# Side-chain replacements in a nanobody against Aflv_1588

The target was the UPF0145 protein Aflv_1588 from Anoxybacillus flavithermus.

Target sequence: MIVTTTNSIEGKQIEQYLGLVSGEVILGANVVRDFLASITDIIGGRSGTYESKLAEGREMAVQEMVKKARNMGANAVIGVDLDFETLRDGMMMCIATGTAVKLKE

Starting nanobody, numbered sequentially along the chain: EVQLLESGGGEVQPGGSLRLSCAASGFTISSAIMSWYRQAPGKQREWVSTIFSSGVIFYAESVKGRFTISRDNAKNTLYLQMSSLRAEDTAVYYCAALELSPRGHGLKVYWGQGTLVTVKP

Predicted complex (target, then binder):
């Protein structure tokens, strides 16, 4: 299953647009706070990349989206967008959205 | 390029108040996850507070009820209002902007240079 943020894949022709697909993961307030608290060192001077439980939530949302796309008969998801939204009581939702397509073989 | 510049640190008596500022350039703070961290001498950097682009706010338990995070979108500036200050609040305070990696390679954090807050015993 190909997953991309672009609206097309070079060298591949879209045979069929199958529709909108999404995946969602709820992150509890304690998970969000634990992640923020885990950032304890400077990496790479004035900027750096950290492993994060938010990135894990993003991956899980993508996997749920892919599972739904596969059930629709897709072999790719294009135009993927990832976002975090606030829920009540300090929880967050990680959302993956995209367009399920079938690429010509 | 992303730049973060803290100011407003200084010396204060126990029970006193200070307001820290973080001027941001190279991005719009209303669209970002913005945080304050602090580092006391000889200790690891410690999370203080975060404001999400949505306006949701989290505080560390050690500062909850005493510190208030806020932002001024017109000035592209993040604030930390500190009150009821204690000796254990003495630290260098850092502004941070948090950006999620597009491919799940982790979280990128941009740091300011820091501003020193000293609470006299």
């Amino acid at each position: 299953m190909i997953v991309t943020t672009t609206n097309s894949i070079e060298g591949k022709q879209i045979e069929q647009y199958l529709g909108l697909v999404s995946g969602e993961v709820i992150l509890g307030a304690n998970v969000v706070r634990d992640f923020l608290a885990s950032i304890t060192d400077i990496i790479g001077g004035r900027s750096g990349t950290y492993e994060s439980k938010l990135a894990e939530g993003r991956e899980m949302a993508v996997q749920e989206m892919v599972k739904k796309a596969r059930n629709m008969g897709a072999n790719a998801v294009i135009g993927v967008d990832l976002d975090f939204e606030t829920l009540r009581d300090g929880m967050m939702m990680c959302i993956a959205t995209g367009t399920a397509v079938k690429l010509k073989e | 390029e992303v730049q973060l510049l803290e100011s407003g640190g200084g010396e204060v008596q126990p029970g006193g108040s200070l307001r820290l500022s973080c001027a941001a350039s190279g991005f719009t703070i209303s669209s970002a996850i913005m945080s304050w961290y602090r580092q006391a001498p000889g200790k690891q950097r410690e999370w203080v507070s975060t404001i999400f682009s949505s306006g949701v706010i989290f505080y560390a338990e050690s500062v909850k009820g005493r510190f208030t995070i806020s932002r001024d979108n017109a000035k592209n500036t993040l604030y930390l209002q500190m009150s009821s200050l204690r000796a254990e609040d003495t630290a260098v305070y850092y502004c941070a902007a948090l950006e999620l990696s597009p491919r799940g390679h982790g979280l990128k954090v941009y740091w300011g240079q820091g501003t020193l807050v000293t609470v006299k015993p």

All structures and binding verdicts here came from computation, not from experiment.

1. The replacements F58M/L98W/V109E made the starting nanobody far less likely to bind, by the model, and were dropped. Binder Phe58 had rested against target Val32, Arg33, Leu36 and Gly90, while binder Val109 had paired backbones with target Gly48 and touched Tyr50. The variant could not be placed reliably. A charge beside that tyrosine ring may have been unfavorable, but the three effects could not be separated.

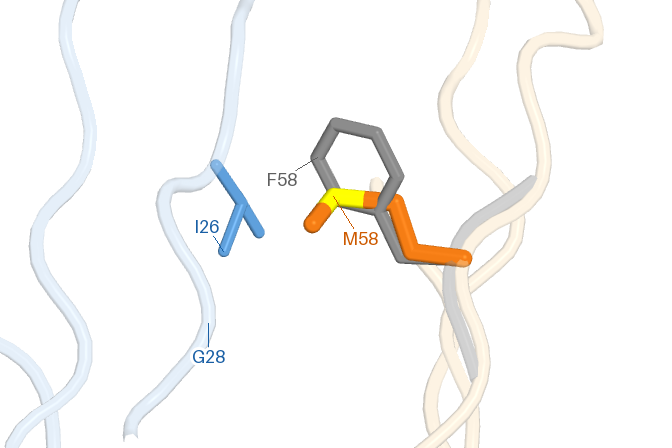
F58M with target Ile26 and Gly28, the old binder overlaid on the new pose (old side chain gray, new orange, target blue). In every panel, a dashed line is a polar contact in that particular model; a bond that most other predictions lack is treated as absent in the text.

2. With S35I/S54H/F58L/L98V, the model judged binding less likely, so the starting design remained the baseline. Binder Ser54 had hydrogen-bonded to target Thr86, and binder Ser35 had grazed target Leu36. Larger residues may have crowded these sites, although no dependable pose emerged to show it.

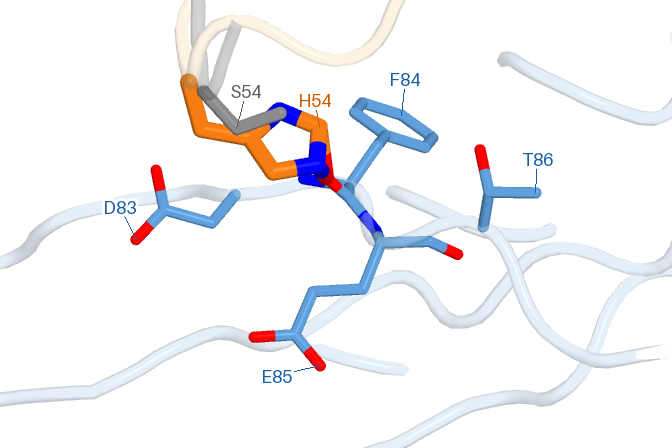
S54H in overlay, with target Asp83, Phe84, Glu85 and Thr86.

3. The design carrying I33W/S54D/P102S was more likely to bind, by the model, and became the baseline. In CDR1, Ile33 had made no consistent contact, whereas Trp33 reached target Val32, Leu36 and Met92. Binder Asp54 gave up the bond to target Thr86, and binder Ser102 only brushed target Leu82. Covering a hydrophobic patch with the large indole was the likeliest source of the gain, though it was not tested alone.

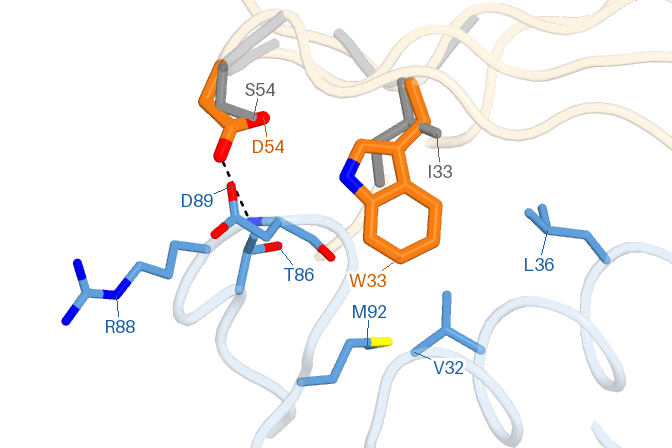
I33W and S54D in overlay, with target Val32, Leu36, Thr86, Arg88 and Met92.

4. V56Y/F58W/H105Y/K108H left the predicted likelihood of binding about the same and was not kept. In a shifted pose, binder Tyr56 and Tyr105 hydrogen-bonded to the target backbone at Gly90 and Ala55, binder Trp58 spread onto target Val32 and Leu36, and binder His108 bonded to target Arg46. Contacts lost by framework Gln44, Arg45 and Trp47 may have offset these additions.

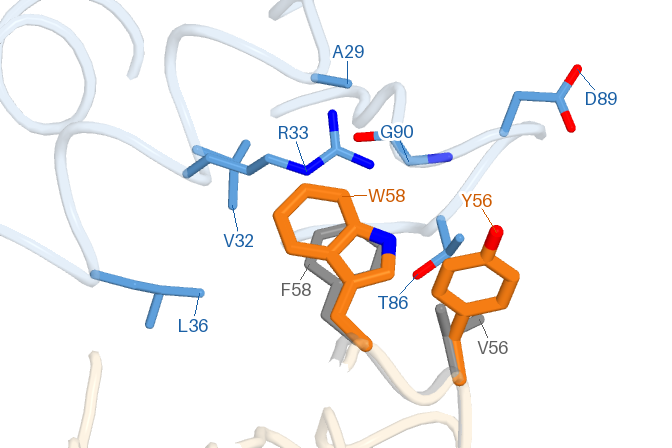
F58W and V56Y in overlay, with target Ala29, Val32, Arg33, Leu36, Thr86 and Gly90.

5. After W33M/V56N/F58Q/K108N, the nanobody was about as likely to bind as the baseline, by the model, and the baseline stood. Binder Met33 touched target Thr86 instead of the hydrophobic patch. Binder Asn56, Gln58 and Asn108 formed hydrogen bonds with target Gly90, Arg33 and Thr49, respectively, perhaps compensating for the missing aromatic rings.

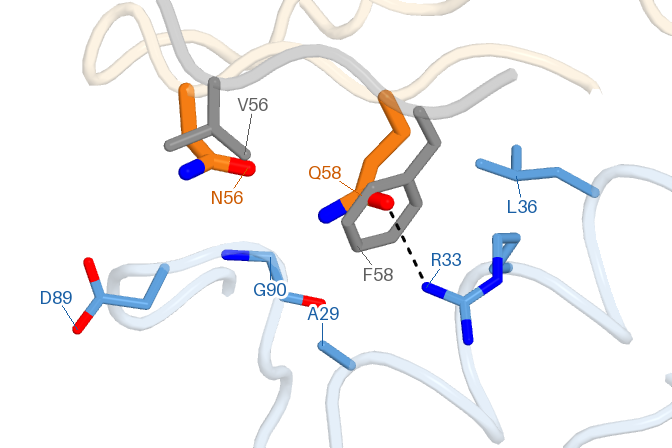
F58Q and V56N with target Ala29, Arg33, Leu36, Asp89 and Gly90.

6. The CDR3 replacements E99D/S101E/L107I/K108P made binding more likely in the model and were carried forward. Binder Ile107 retained leucine's contact with target Phe35 and its backbone bond to Tyr50, and also reached Leu54. The other three new residues made only glancing contact. Elsewhere, binder Asp54 bonded to target Thr86, and the backbone of binder Leu100 and Gly104 engaged target Arg58. Proline and the β-branched isoleucine both restrict backbone motion, so they may have settled the loop into a better shape.

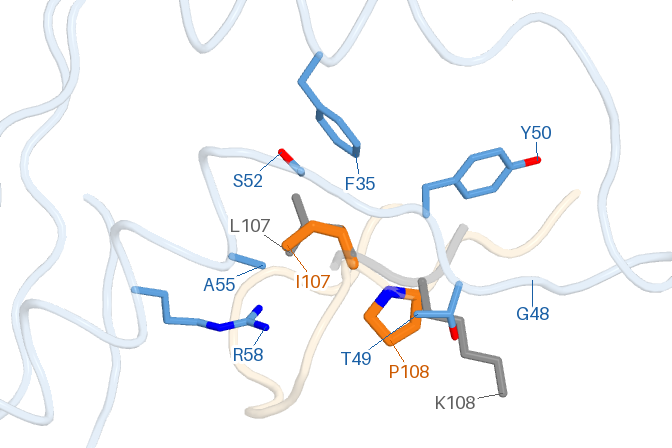
L107I and K108P in overlay, with target Phe35, Gly48, Thr49, Tyr50 and Arg58.

7. F58L/L100I/E101S/S102P produced no clear change in the modelled chance of binding and was set aside. Binder Leu58 loosened its hold on target Val32 and Arg33, as did binder Ile100 on target Arg58 and Phe84. The loop appeared to redistribute its bonds: binder Ser101 engaged target Arg58 through its backbone, and binder His105 bonded to target Glu59.

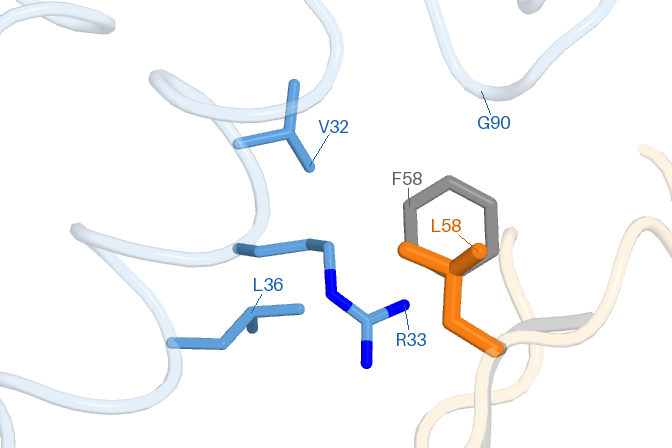
F58L with target Val32, Arg33, Leu36 and Gly90.

8. The F58L/L100V/S102G variant was less likely to bind, by the model, and was discarded. Binder Leu100 and Ser102 had both offered backbone bonds to target Arg58, and the leucine had lain against target Phe84. Neither Val100 nor Gly102 held a stable contact, and the pose moved. Because F58L had been tolerated in step 7, a loosened CDR3 seemed the more plausible cause.

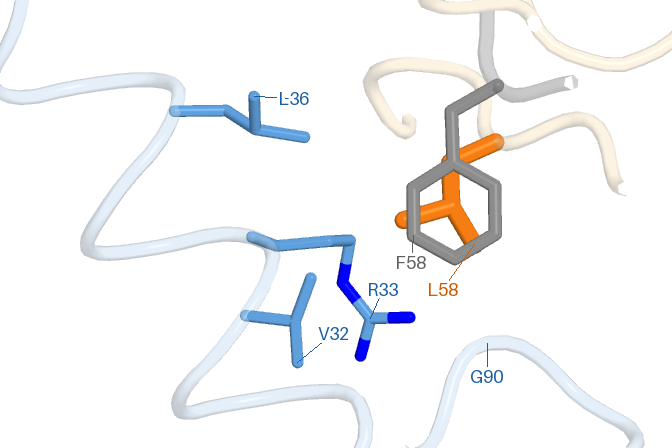
F58L beside target Val32, Arg33, Leu36 and Gly90.

9. F52Y/L100D/P108T/V109H left the nanobody far less likely to bind in the model, and the baseline was retained. Binder Phe52 had covered target Val32, Leu36 and Met92, while binder Leu100 and Val109 had met target Phe84 and Tyr50. No trustworthy pose was found. Polar groups are costly to strip of water, which may have made them poor partners for these largely nonpolar surfaces.

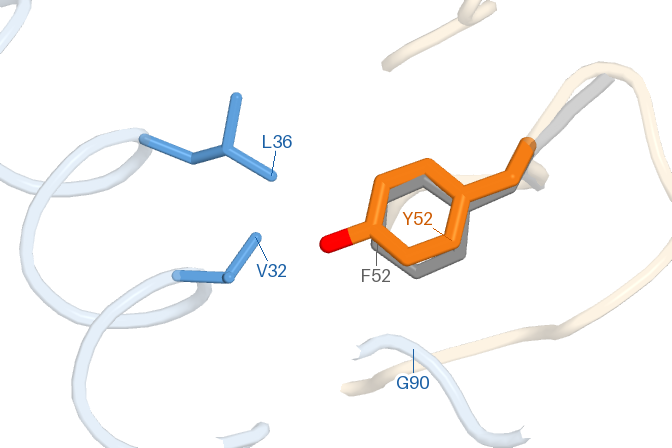
F52Y in overlay, with target Val32, Leu36 and Gly90.

10. With D54N/F58L/I107V/P108S, predicted binding was about as likely as before, and nothing was adopted. Binder Asn54 reproduced both of aspartate's hydrogen bonds to target Thr86, suggesting that they did not need a charge. The pose shifted, and binder Val107 paired its backbone with target Ser47 instead of Tyr50, while still leaning on that tyrosine.

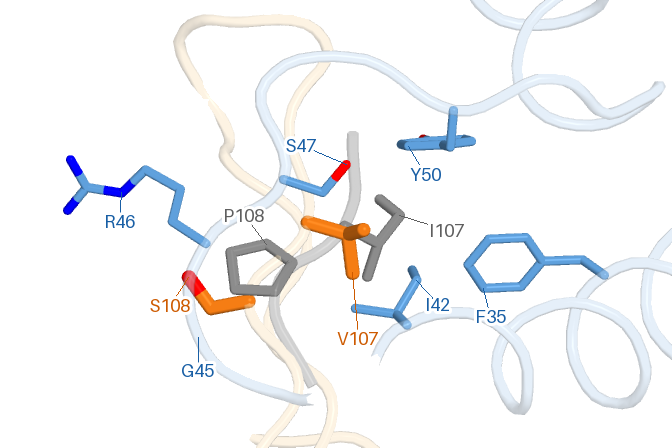
I107V and P108S in overlay, with target Phe35, Gly45, Arg46, Ser47 and Tyr50.

11. The model rated F58L/L100I/I107P less likely to bind, so the baseline stayed. The pose moved, binder Ile100 had no lasting contact, and binder Pro107 lost target Phe35 while remaining against Tyr50 and Leu54. The first two replacements had been tolerated in step 7, which cast suspicion on proline. It kept a hydrogen bond to target Tyr50 but not the backbone pairing, consistent with its lack of an amide hydrogen.

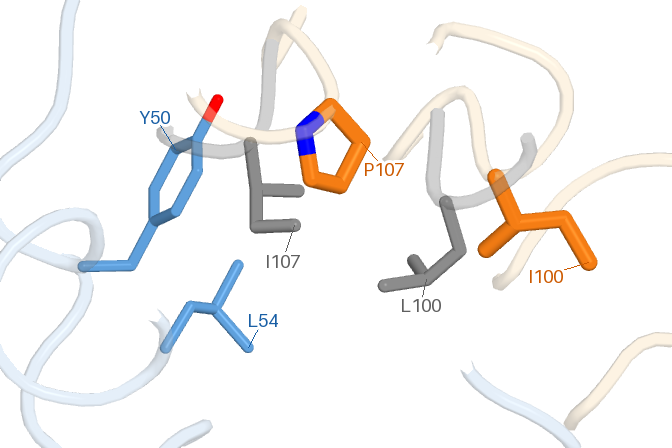
I107P and L100I in overlay, with target Tyr50 and Leu54.

12. W33I/R103I/H105R made binding less likely, by the model, and was rejected. Binder Trp33 had spanned target Val32, Leu54, Phe84 and Met92, of which isoleucine reached only the last. Binder Ile103 lay against target Leu82 and Asp83 but could not replace arginine's salt bridge to Glu59. A new backbone bond from binder Arg105 to target Arg58 apparently did not make up for these losses.

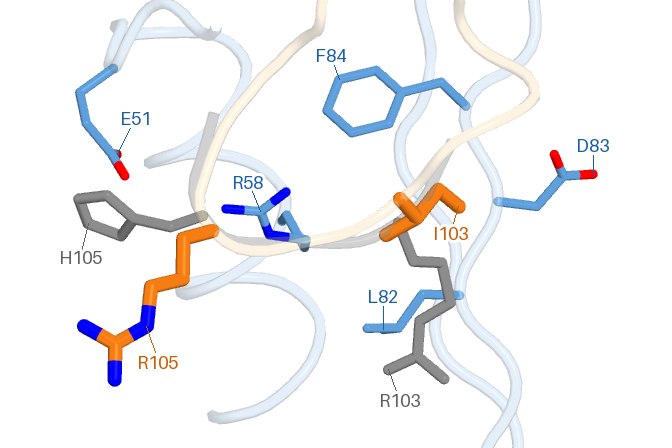
R103I and H105R in overlay, with target Glu51, Arg58, Leu82, Asp83 and Phe84.

13. F58E/L98I/G104H gave a nanobody that was more likely to bind, by the model, and it became the baseline. Binder Ile98 added target Ile39 to leucine's contact with Phe35, and binder His104 preserved the backbone bond to target Arg58. Binder Glu58 made no persistent contact, so the phenylalanine's packing appeared dispensable. A closer hydrophobic fit at position 98 may have helped, but the contacts explained the gain only in part.

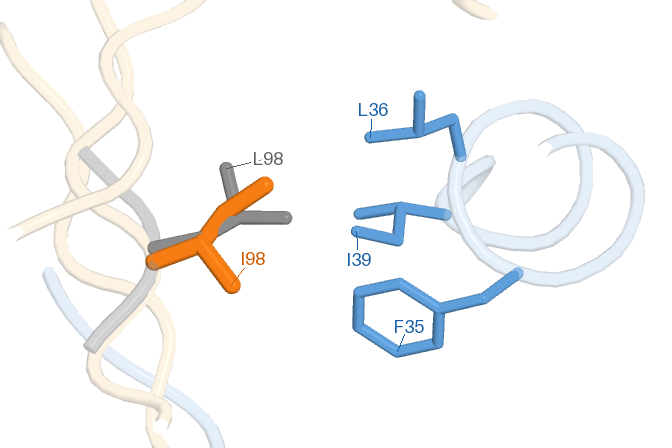
L98I with target Phe35, Leu36 and Ile39.

14. Following W33L/S35M/F52V/L100M, binding was predicted to be far less likely, and the set was dropped. Binder Trp33 and Phe52 had jointly covered target Val32 and Met92, and binder Leu100 had met target Leu54 and Phe84. The variant found no reliable placement. All the new residues were hydrophobic, which suggested that size and shape mattered as well as nonpolar character.

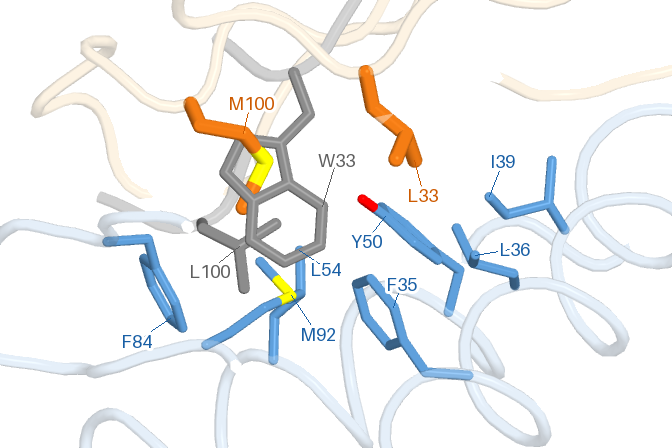
W33L and L100M with target Phe35, Leu36, Leu54, Phe84 and Met92.

15. The L100V/E101S/I107V design was about as likely to bind as the baseline in the model and did not displace it. Both valines lost target Leu54 but kept their backbone bonds and their respective contacts with target Phe84 and Phe35. Binder Ser101 removed a negative charge near target Asp83 and bonded to the backbone of Leu82. That relief may have balanced the reduced packing and the loss of binder Arg103's salt bridge.

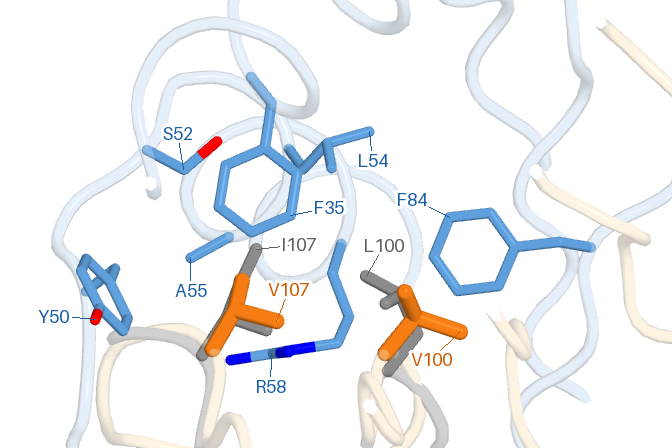
I107V and L100V with target Phe35, Tyr50, Leu54, Arg58 and Phe84.

16. S35W/G106K/V109H was far less likely to bind, by the model, and was not carried forward. The backbones of binder Gly106 and Val109 had bonded to target Arg58 and Gly48, with the valine side chain against target Ile39 and Tyr50. Without a credible pose the cause remained uncertain, although enlarging binder Ser35 and making Val109 polar had each accompanied earlier declines.

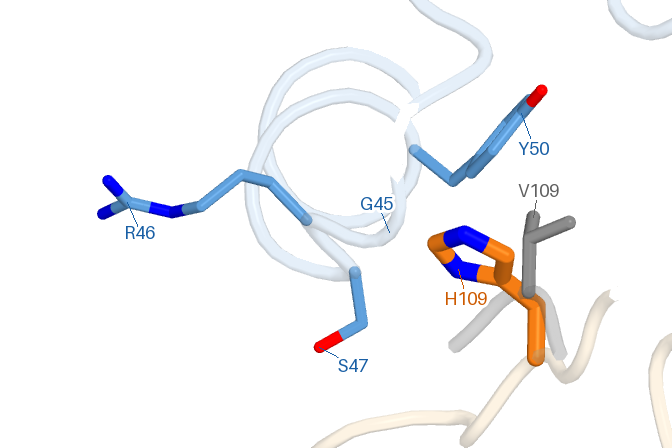
V109H in overlay, with target Gly45, Arg46, Ser47 and Tyr50.

17. With R103V/G106Y/I107M/P108T, the model found binding far less likely, and the baseline held. Binder Val103 lost the salt bridge to target Glu59. Binder Tyr106 lay along target Thr49 to Glu51 without glycine's backbone bond to Arg58, and binder Met107 left target Leu54 and Ala55 for Ile39 and Tyr50. Glycine permits turns that other residues resist, so its removal may have distorted the loop.

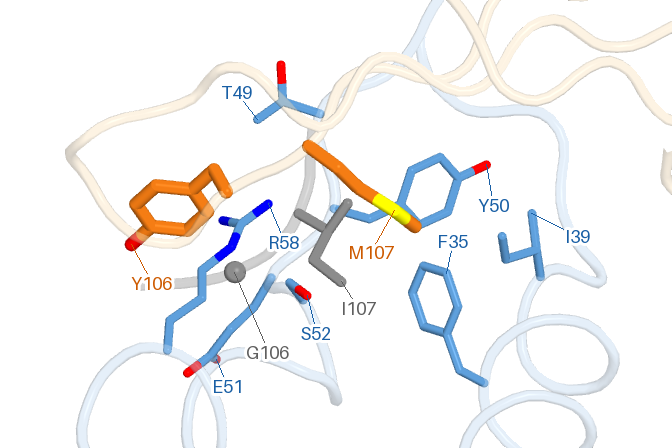
I107M and G106Y with target Phe35, Ile39, Thr49, Tyr50, Glu51 and Arg58.

The best design overall was the baseline from step 13, which combined I33W/S54D/F58E/L98I/E99D/S101E/P102S/G104H/L107I/K108P. By the model it was far more likely to bind than the starting nanobody, although its interface was predicted with only moderate confidence.

Final sequence: EVQLLESGGGEVQPGGSLRLSCAASGFTISSAWMSWYRQAPGKQREWVSTIFSDGVIEYAESVKGRFTISRDNAKNTLYLQMSSLRAEDTAVYYCAAIDLESRHHGIPVYWGQGTLVTVKP

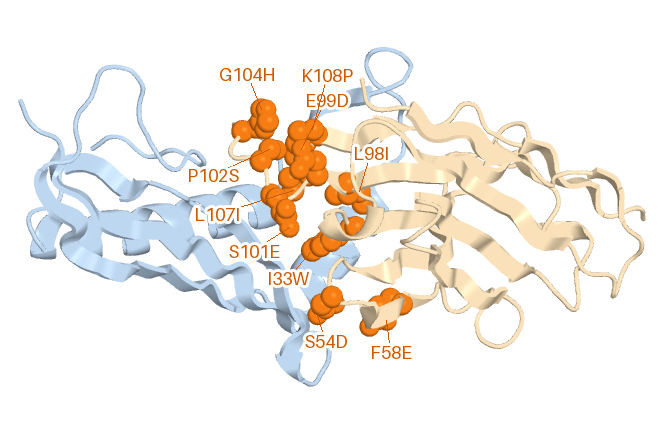
The whole final complex, with the target pale blue, the binder pale orange and side chains that differ from the start as orange spheres.

The predictions favored large aromatic residues at binder positions 33 and 52, covering target Val32, Leu36, Leu54, Phe84 and Met92, although Met33 was tolerated in one combination. They also favored branched aliphatic residues at binder positions 98, 100, 107 and 109, against target Phe35, Ile39, Tyr50, Leu54 and Phe84. Framework Tyr37, Gln44, Arg45 and Trp47 met the target between Leu36 and Ile42 but were never varied.

The favored polar contacts came largely from the binder's backbone. Positions 107, 109 and 111 paired with target Tyr50, Gly48 and Arg46, while binder positions 100, 102, 104 and 106 bonded to target Arg58. Among binder side chains, Asp or Asn at 54 suited target Thr86, and Arg103 complemented target Glu59, though one variant lost that bridge at no net cost. Binder position 58 accepted varied chemistry.

The predictions argued against bulk at binder positions 35 and 106, polar residues at 100 and 109, proline at 107, aliphatic residues at 103, and shrinking both aromatic anchors together. Each of these cautions was an inference from replacements made in groups.